The target is a helix-turn-helix domain-containing protein from Nostoc.

Target sequence: MVINPAAIDLLALPSVSLQERSQLPARSCIYFAIDSQGVVQYIGRTVNLKNRWSSHHCYGHLKRIGNVRIAYIEVSDHNLLAEIEDALISHFNPPLNTFQLWSKSHQNIPPGVVKIRRYTDIEISGLGGKIKQARKADGRSVEVLAGEADISRSYWHDIEAERIRDALPEDTLRKIERVLGIDLGVKFDD

Starting binder sequence: SEEEEEEEEEEELERKFKLFLFFLRQLLAEEGPKGGVPASEIEKELRKIFEENKDKEFFLEDFDFYMYEFLEKYFTAEEIKEFARRN

Structure prediction before any mutation:
């Protein structure tokens, strides 16, 4: 490990104010957004610090915090950026990296929910994923399968991705089952 | 290829969105709807933000920050931090 996060003196790092961000070097860096209380608000990495901050999305949020400075550490070996960033985020736990830190321990995507329309909606966990698996096992293209199910190619993709805004009609579900030759196990309580 | 790279980025963005939606649903369940705003309206707003921004050049790279800005509308920084720590 090249960098020890606990040994970093944040106040000794080169830095500019948020308003002076155009003066940042065009270098491969790890950067810190530090507030006036010395709290690290955000940690990021970039192969070109000047370019990154020319239109950084965080600018508006950081401006509202006020008196934020951008400090940085040059990392010449681009291959080390991600590892060093991860170590620093884990050590400092910056507020604006909360989801990023959380997501590292939650790599698997839990099943989504698809509502199935009949006369009252029911919710079926993971249905889109099951349909996608069955399609890949079938081997025919989405265009062919959707055509046989009498729906658009884009609608089939939306079903698989669980992006349906309204409930999936039961008739459409049964067409998909027929086309793929499968039983998805969807039962209504009668 | 350029087409293959676009597909990989699109798949990664969808993956991140689904994971964030799971995070949001868990957070809403523990903290409940804020100030009379139903959970369904909060989820609808998230989807609107995703659809409006998914084609922007740096959306994937900035995804975590976009999501944090979204959460701040409905939760305090402390609520977000404590939930993420516990779960």
């Amino acid at each position: 490990m090249v960098i020890n996060p606990a040994a970093i003196d944040l106040l000794a790092l080169p830095s500019v104010s948020l308003q002076e961000r155009s003066q940042l070097p065009a270098r491969s860096c790890i950067y810190f957004a530090i507030d006036s209380q010395g709290v690290v608000q955000y940690i990021g990495r970039t192969v070109n610090l000047k370019n990154r901050w020319s239109s950084h999305h965080c600018y508006g949020h950081l401006k509202r915090i006020g008196n934020v400075r951008i400090a940085y550490i040059e990392v010449s070996d681009h291959n080390l950026l991600a590892e060093i960033e991860d170590a620093l985020i884990s050590h400092f736990n910056p507020p604006l990296n909360t989801f990023q830190l959380w997501s590292k321990s939650h790599q698997n995507i839990p099943p989504g929910v698809v509502k199935i329309r009949r006369y009252t909606d029911i919710e079926i966990s993971g249905l889109g994923g099951k349909i996608k698996q069955a399609r890949k096992a079938d081997g025919r293209s989405v265009e062919v399968l959707a055509g046989e199910a009498d729906i658009s190619r884009s609608y089939w993709h939306d079903i698989e991705a669980e992006r349906i805004r309204d409930a999936l009609p039961e008739d459409t579900l049964r067409k998909i089952e027929r086309v793929l030759g499968i039983d998805l196990g969807v039962k209504f309580d009668d | 290829s350029e087409e293959e790279e676009e597909e990989e980025e699109e798949e990664e963005l969808e993956r991140k969105f689904k994971l964030f939606l799971f995070f949001l649903r868990q957070l809403l369940a523990e903290e409940g709807p804020k100030g009379g705003v139903p959970a369904s309206e909060i989820e609808k707003e998230l989807r609107k933000i995703f659809e409006e921004n998914k084609d922007k050049e740096f959306f994937l790279e900035d995804f975590d920050f976009y999501m944090y800005e979204f959460l701040e509308k409905y939760f305090t920084a402390e609520e977000i931090k404590e939930f993420a720590r516990r779960n």

All structures here are modelled, and every statement about binding is a prediction drawn from those models, not a measurement.

What does D64→K + E69→K do to the starting binder, the first reference? Both acids sit in helix 3, and with no reliable placement on the target, neither has known contacts.

Prediction: Computed binding goes down. The variant has no dependable pose either, so contacts cannot explain the drop. The reference stays.

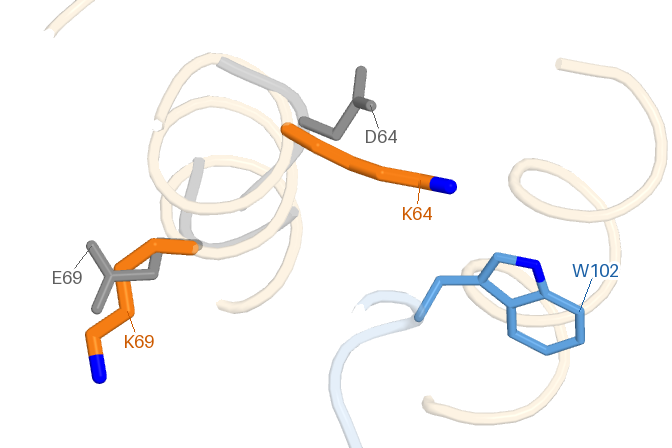
D64→K + E69→K near target W102, with old side chains in gray, new ones in orange and target residues in blue. Only one of the repeated predictions is pictured each time, with dashes for its possible hydrogen bonds; the description keeps to bonds found in a majority of the models.

How does R15→S + F65→R fare? Binder R15 is in helix 1 and F65 in helix 3, again without known contacts.

Prediction: Computed binding goes down, and the pair is dropped. Placement remains uncertain, leaving the cause unclear.

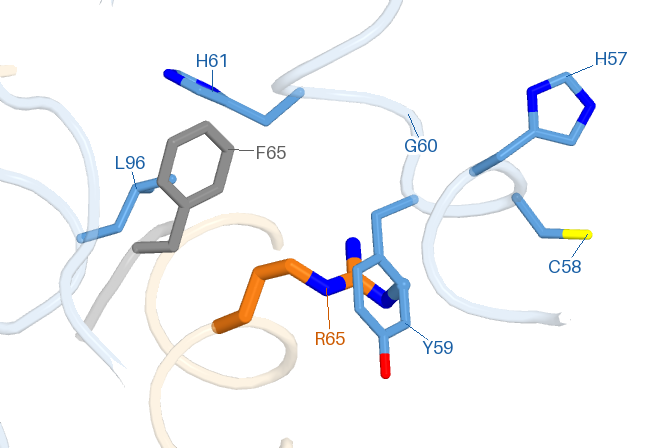
F65→R with target H57 through H61 and L96.

What about F50→Y + E61→D? These binder residues, in helices 2 and 3, also have no established partners.

Prediction: Computed binding goes up, making this the reference. The binder now settles into a pose, where D61 grazes target Y42 and Y50 has no lasting contact. So little contact hardly explains the gain.

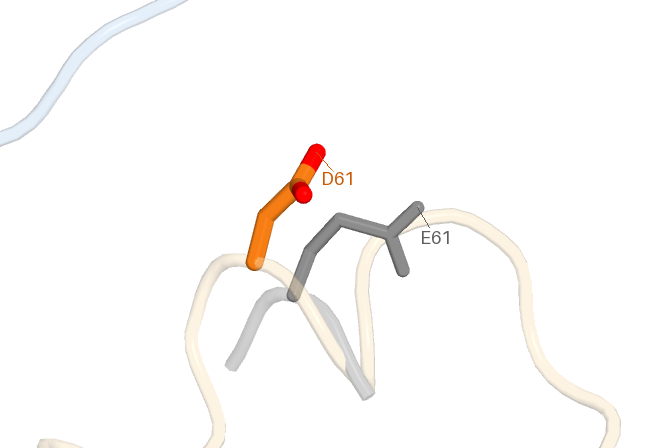
E61→D, with no target residue near enough to draw.

What happens with E69→H? In the reference, this helix 3 glutamate only brushes target H57 and H61.

Prediction: Computed binding goes down sharply, so E69 stays. The variant has no trustworthy pose. With target histidines and R64 nearby, a negative charge may matter more here than the light contacts suggest.

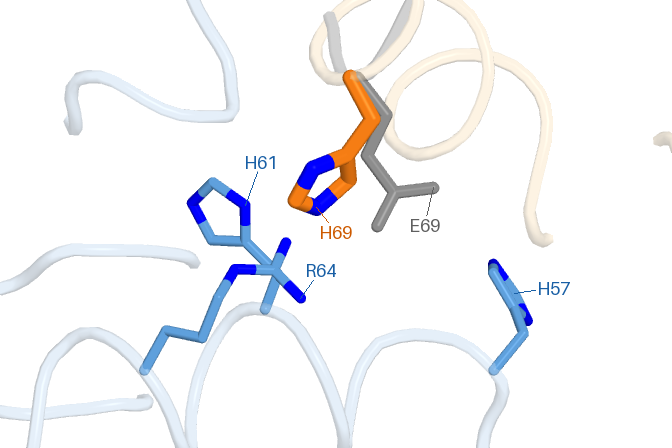
E69→H with target H57, H61 and R64.

Next, what of Y68→M + E72→L + K81→R? In helix 3, Y68 rests on target L96 and E72 grazes target H61; K81, in helix 4, has no regular partner.

Prediction: Computed binding goes up by a wide margin, and all three changes enter the reference. The pose shifts: M68 lies against target L96, T98 and F99, L72 leans on H61, and R81 hydrogen-bonds to the backbone of N93. Binder Y66 also meets target C58, and binder E69 hydrogen-bonds to the backbone of target G60 and H61. Binder D62, F63 and F65 lose their packing against target H57, F99 and H61, respectively. Flexible methionine and nonpolar leucine plausibly fit this surface better, though no single change can be credited.

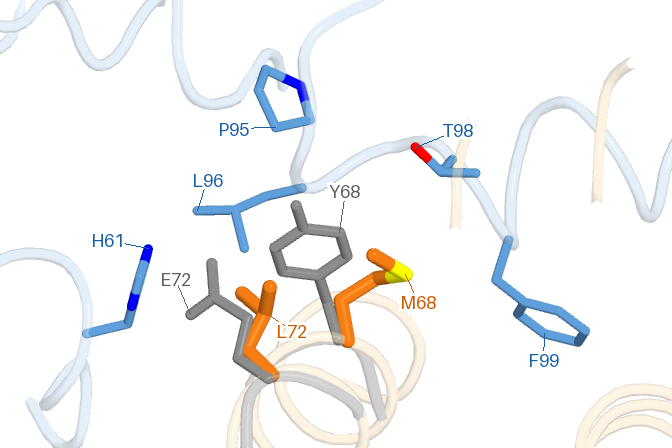
Y68→M + E72→L with target H61, P95, L96, T98 and F99.

Where does R15→F + D64→E lead? Binder R15 hydrogen-bonds to target Q107, and binder D64 sits against target Q100.

Prediction: Computed binding goes down steeply, and the reference stands. The model can no longer place the binder reliably. Phenylalanine cannot make arginine's hydrogen bond, a possible cause, but the longer acid at 64 may contribute.

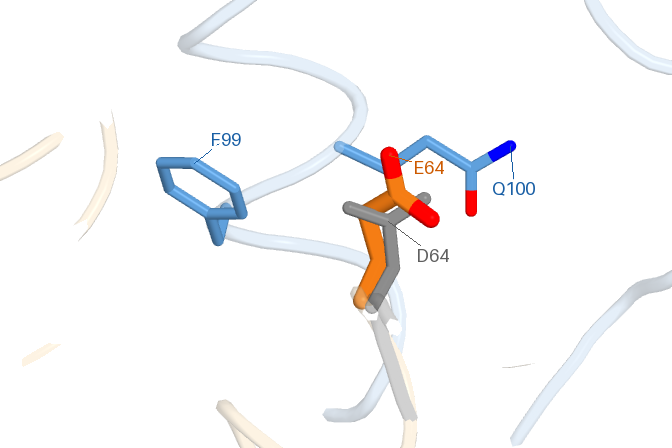
D64→E with target F99 and Q100.

How does E57→H + R81→L turn out? Binder E57, in helix 3, skims target H56, while R81 hydrogen-bonds to the backbone of target N93.

Prediction: The pair is discarded, as computed binding goes down a long way. No firm pose remains. Leucine's side chain cannot donate a hydrogen bond to N93, the likelier cause, although E57→H is not tested alone.

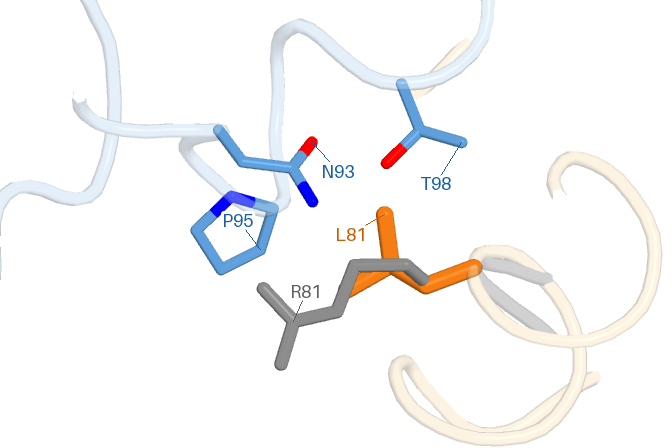
R81→L with target N93, P95 and T98.

What follows from F23→D + D64→Y? Binder F23, in helix 1, lies against target F99 and W102, and D64 against target Q100.

Prediction: Computed binding goes down heavily, and neither change is kept. The pose becomes uncertain. Putting a charged aspartate against aromatic rings probably costs nonpolar packing, but this step cannot separate that from the tyrosine's effect.

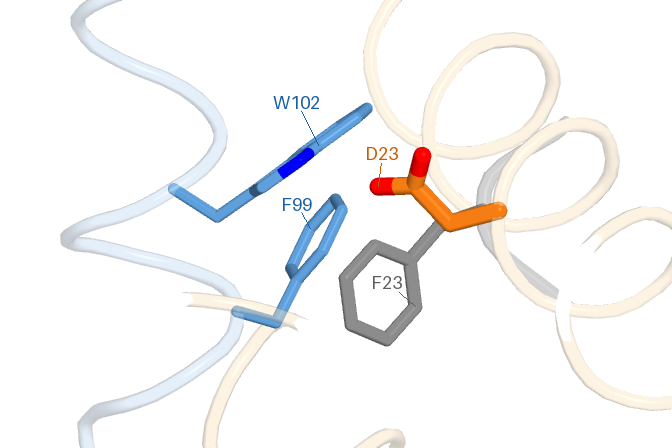
F23→D with target F99 and W102.

And F58→Y + D64→F? Binder F58, in helix 3, just reaches target H56, while D64 still touches target Q100.

Prediction: Again computed binding goes down sharply, leaving the reference as it is. The variant has no dependable placement. Either the added hydroxyl at 58 or the wholly nonpolar ring at 64 could be responsible.

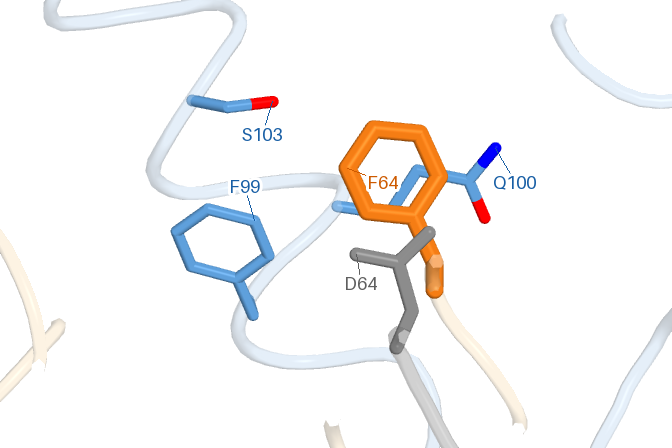
D64→F with target F99, Q100 and S103.

What does D64→Y + A77→M bring? D64 contacts target Q100, and binder A77, in helix 4, makes faint contact with target P95.

Prediction: Computed binding goes up, and this becomes the reference. In a shifted pose, Y64 covers target F99 and Q100, M77 lies on P95 and L96, and R81 gains packing against P95 and T98. Binder F65 leaves target L96, and binder Y66 leaves target C58. The larger side chains likely bury more of this mostly nonpolar patch, though their shares are unknown. Since Y64 is accommodated here, F23→D looks like the main problem in its earlier pairing.

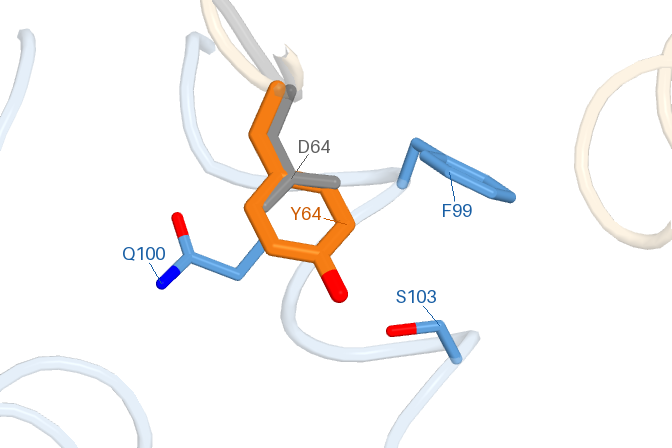
D64→Y with target F99, Q100 and S103.

What comes of M68→F? Binder M68 nestles against target L96, T98 and F99.

Prediction: Computed binding goes down drastically, so methionine remains. The binder loses its defined pose. A rigid ring may fit this spot less well than a flexible chain, even though tyrosine was accommodated in an earlier, different pose.

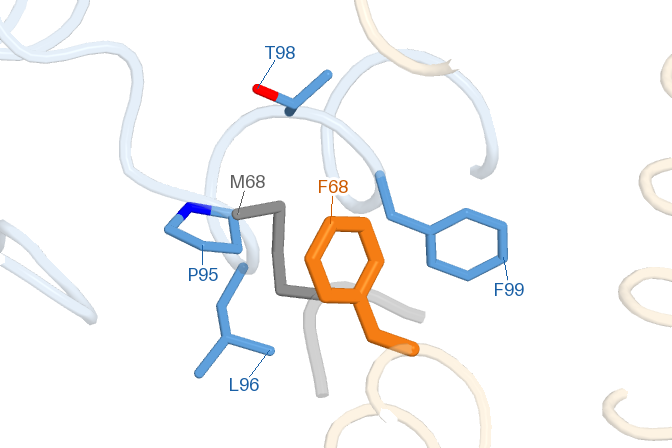
M68→F with target P95, L96, T98 and F99.

How does F58→I compare? In the current pose, binder F58 rests against target H57.

Prediction: Computed binding holds about level, and the reference keeps F58. I58 touches target S55 and H57, while binder Y66 loses a hydrogen bond to the backbone of target H57. The gain and loss may cancel, and a ring seems unnecessary at 58.

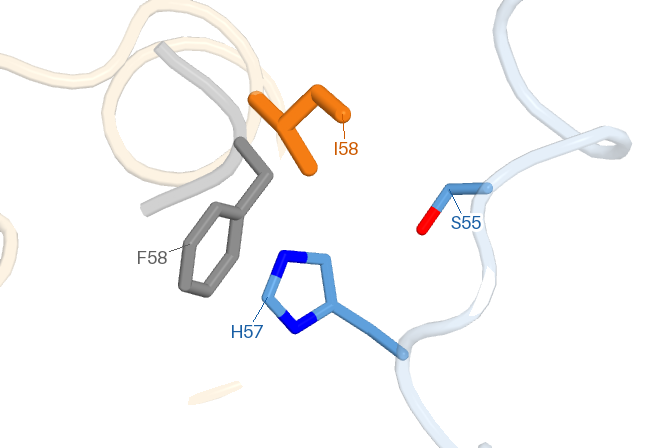
F58→I with target S55 and H57.

What is the effect of F23→M + L72→Q? Binder F23 presses against target F99 and W102, and binder L72 against target H61.

Prediction: A large loss follows: computed binding goes down, and both changes are set aside. No reliable pose is found. Removing the ring at 23, making 72 polar, or both could weaken the nonpolar packing.

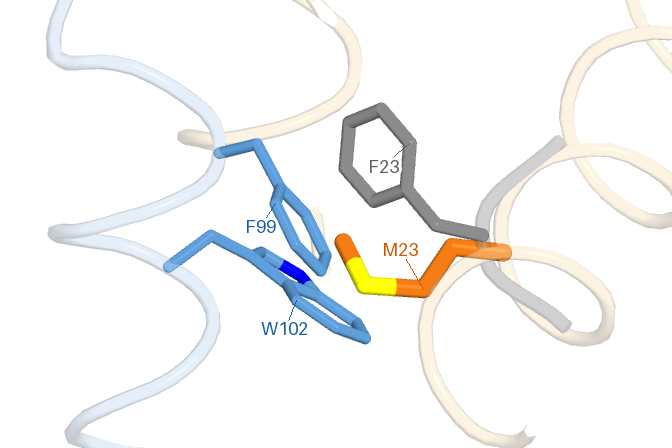
F23→M with target F99 and W102.

What about G32→E? This glycine sits in a binder loop and makes no consistent contact with the target.

Prediction: Computed binding goes up, and E32 joins the reference. The pose shifts, but the glutamate has no stable target partner either. The contacts do not explain the gain; an indirect effect on the loop's shape is possible.

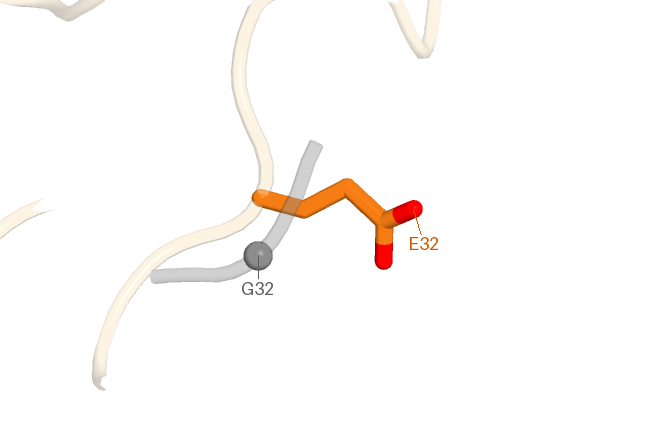
G32→E, with no target residue near enough to draw.

How does A84→G + R86→P play out? In helix 4, A84 sits against target W102, while R86 has no persistent contact.

Prediction: Computed binding goes down, and the reference is retained. G84 only skims target T98 and W102, and P86 meets target L101. Binder M68 loses target F99, and the backbone of binder N87 loses its hydrogen bond to target H106. Glycine and proline both tend to destabilize helices, so the binder's end may loosen.

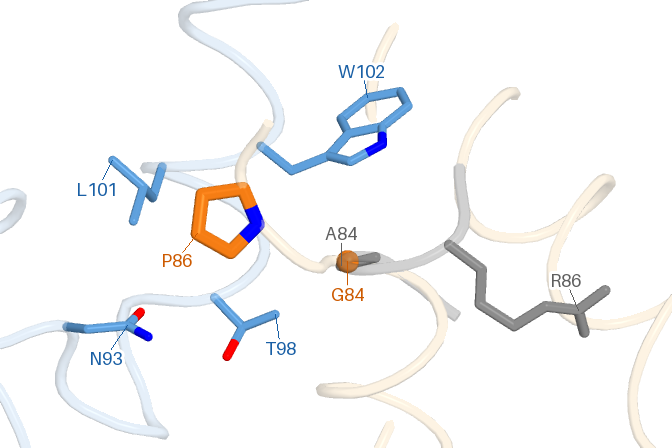
A84→G + R86→P with target N93, T98, L101 and W102.

What happens with F23→W + M68→Q + E69→S? F23 lies on target F99 and W102, and M68 on target L96, T98 and F99. E69 sits against target G60 and H61, hydrogen-bonds to the H61 backbone and forms a salt bridge with target R64.

Prediction: Computed binding goes down severely, and none of the three is adopted. The placement is no longer reliable. Tryptophan may crowd its site, glutamine brings polarity to a nonpolar patch, and serine cannot form the salt bridge; any of these could contribute.

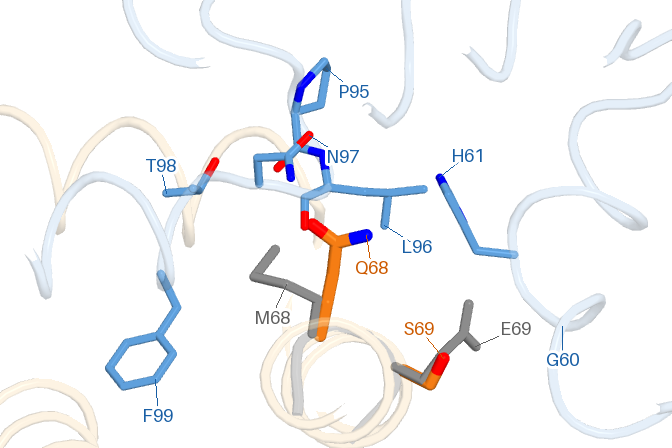
M68→Q + E69→S with target G60, H61 and P95 through F99.

The best design overall carries G32→E + F50→Y + E61→D + D64→Y + Y68→M + E72→L + A77→M + R81 in place of the original lysine. Its computed binding is far above the start's, and its interface is modelled with confidence.

Final binder sequence: SEEEEEEEEEEELERKFKLFLFFLRQLLAEEEPKGGVPASEIEKELRKIYEENKDKEFFLDDFYFYMMEFLLKYFTMEEIREFARRN

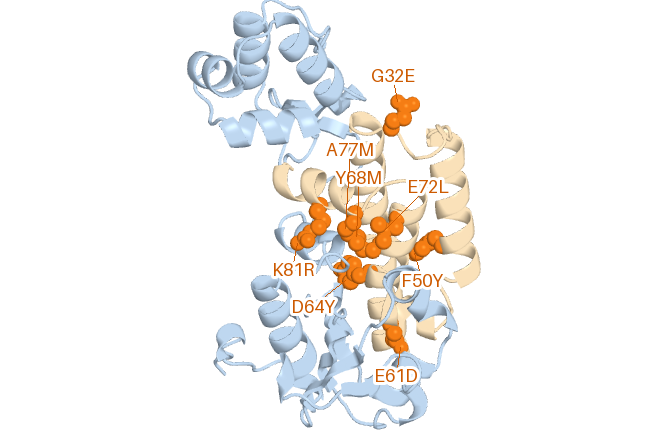
The final complex, with the target in pale blue, the binder in pale orange and side chains that differ from the start as orange spheres.

What does this target want from a binder? The predictions favor broad nonpolar coverage of target P95, L96, T98, F99 and W102. Binder L19, F20, F22 and F23 supply it from helix 1, Y64 and flexible M68 from helix 3, and M77, I80 and A84 from helix 4. Binder F65, Y66 and L72 cover a second patch around target Y42, H57, C58, H61 and L62.

They also favor specific polar partners: acids at binder 62 and 69 for target R52 and R64, and arginine at binder 81 for the backbone of target N93.

The clearest things to avoid, each tested alone, are phenylalanine at binder 68 and histidine at 69. Combined changes also argue, less firmly, against replacing binder R15, F23 or R81, making 68 or 72 polar, and putting glycine or proline near the end of helix 4.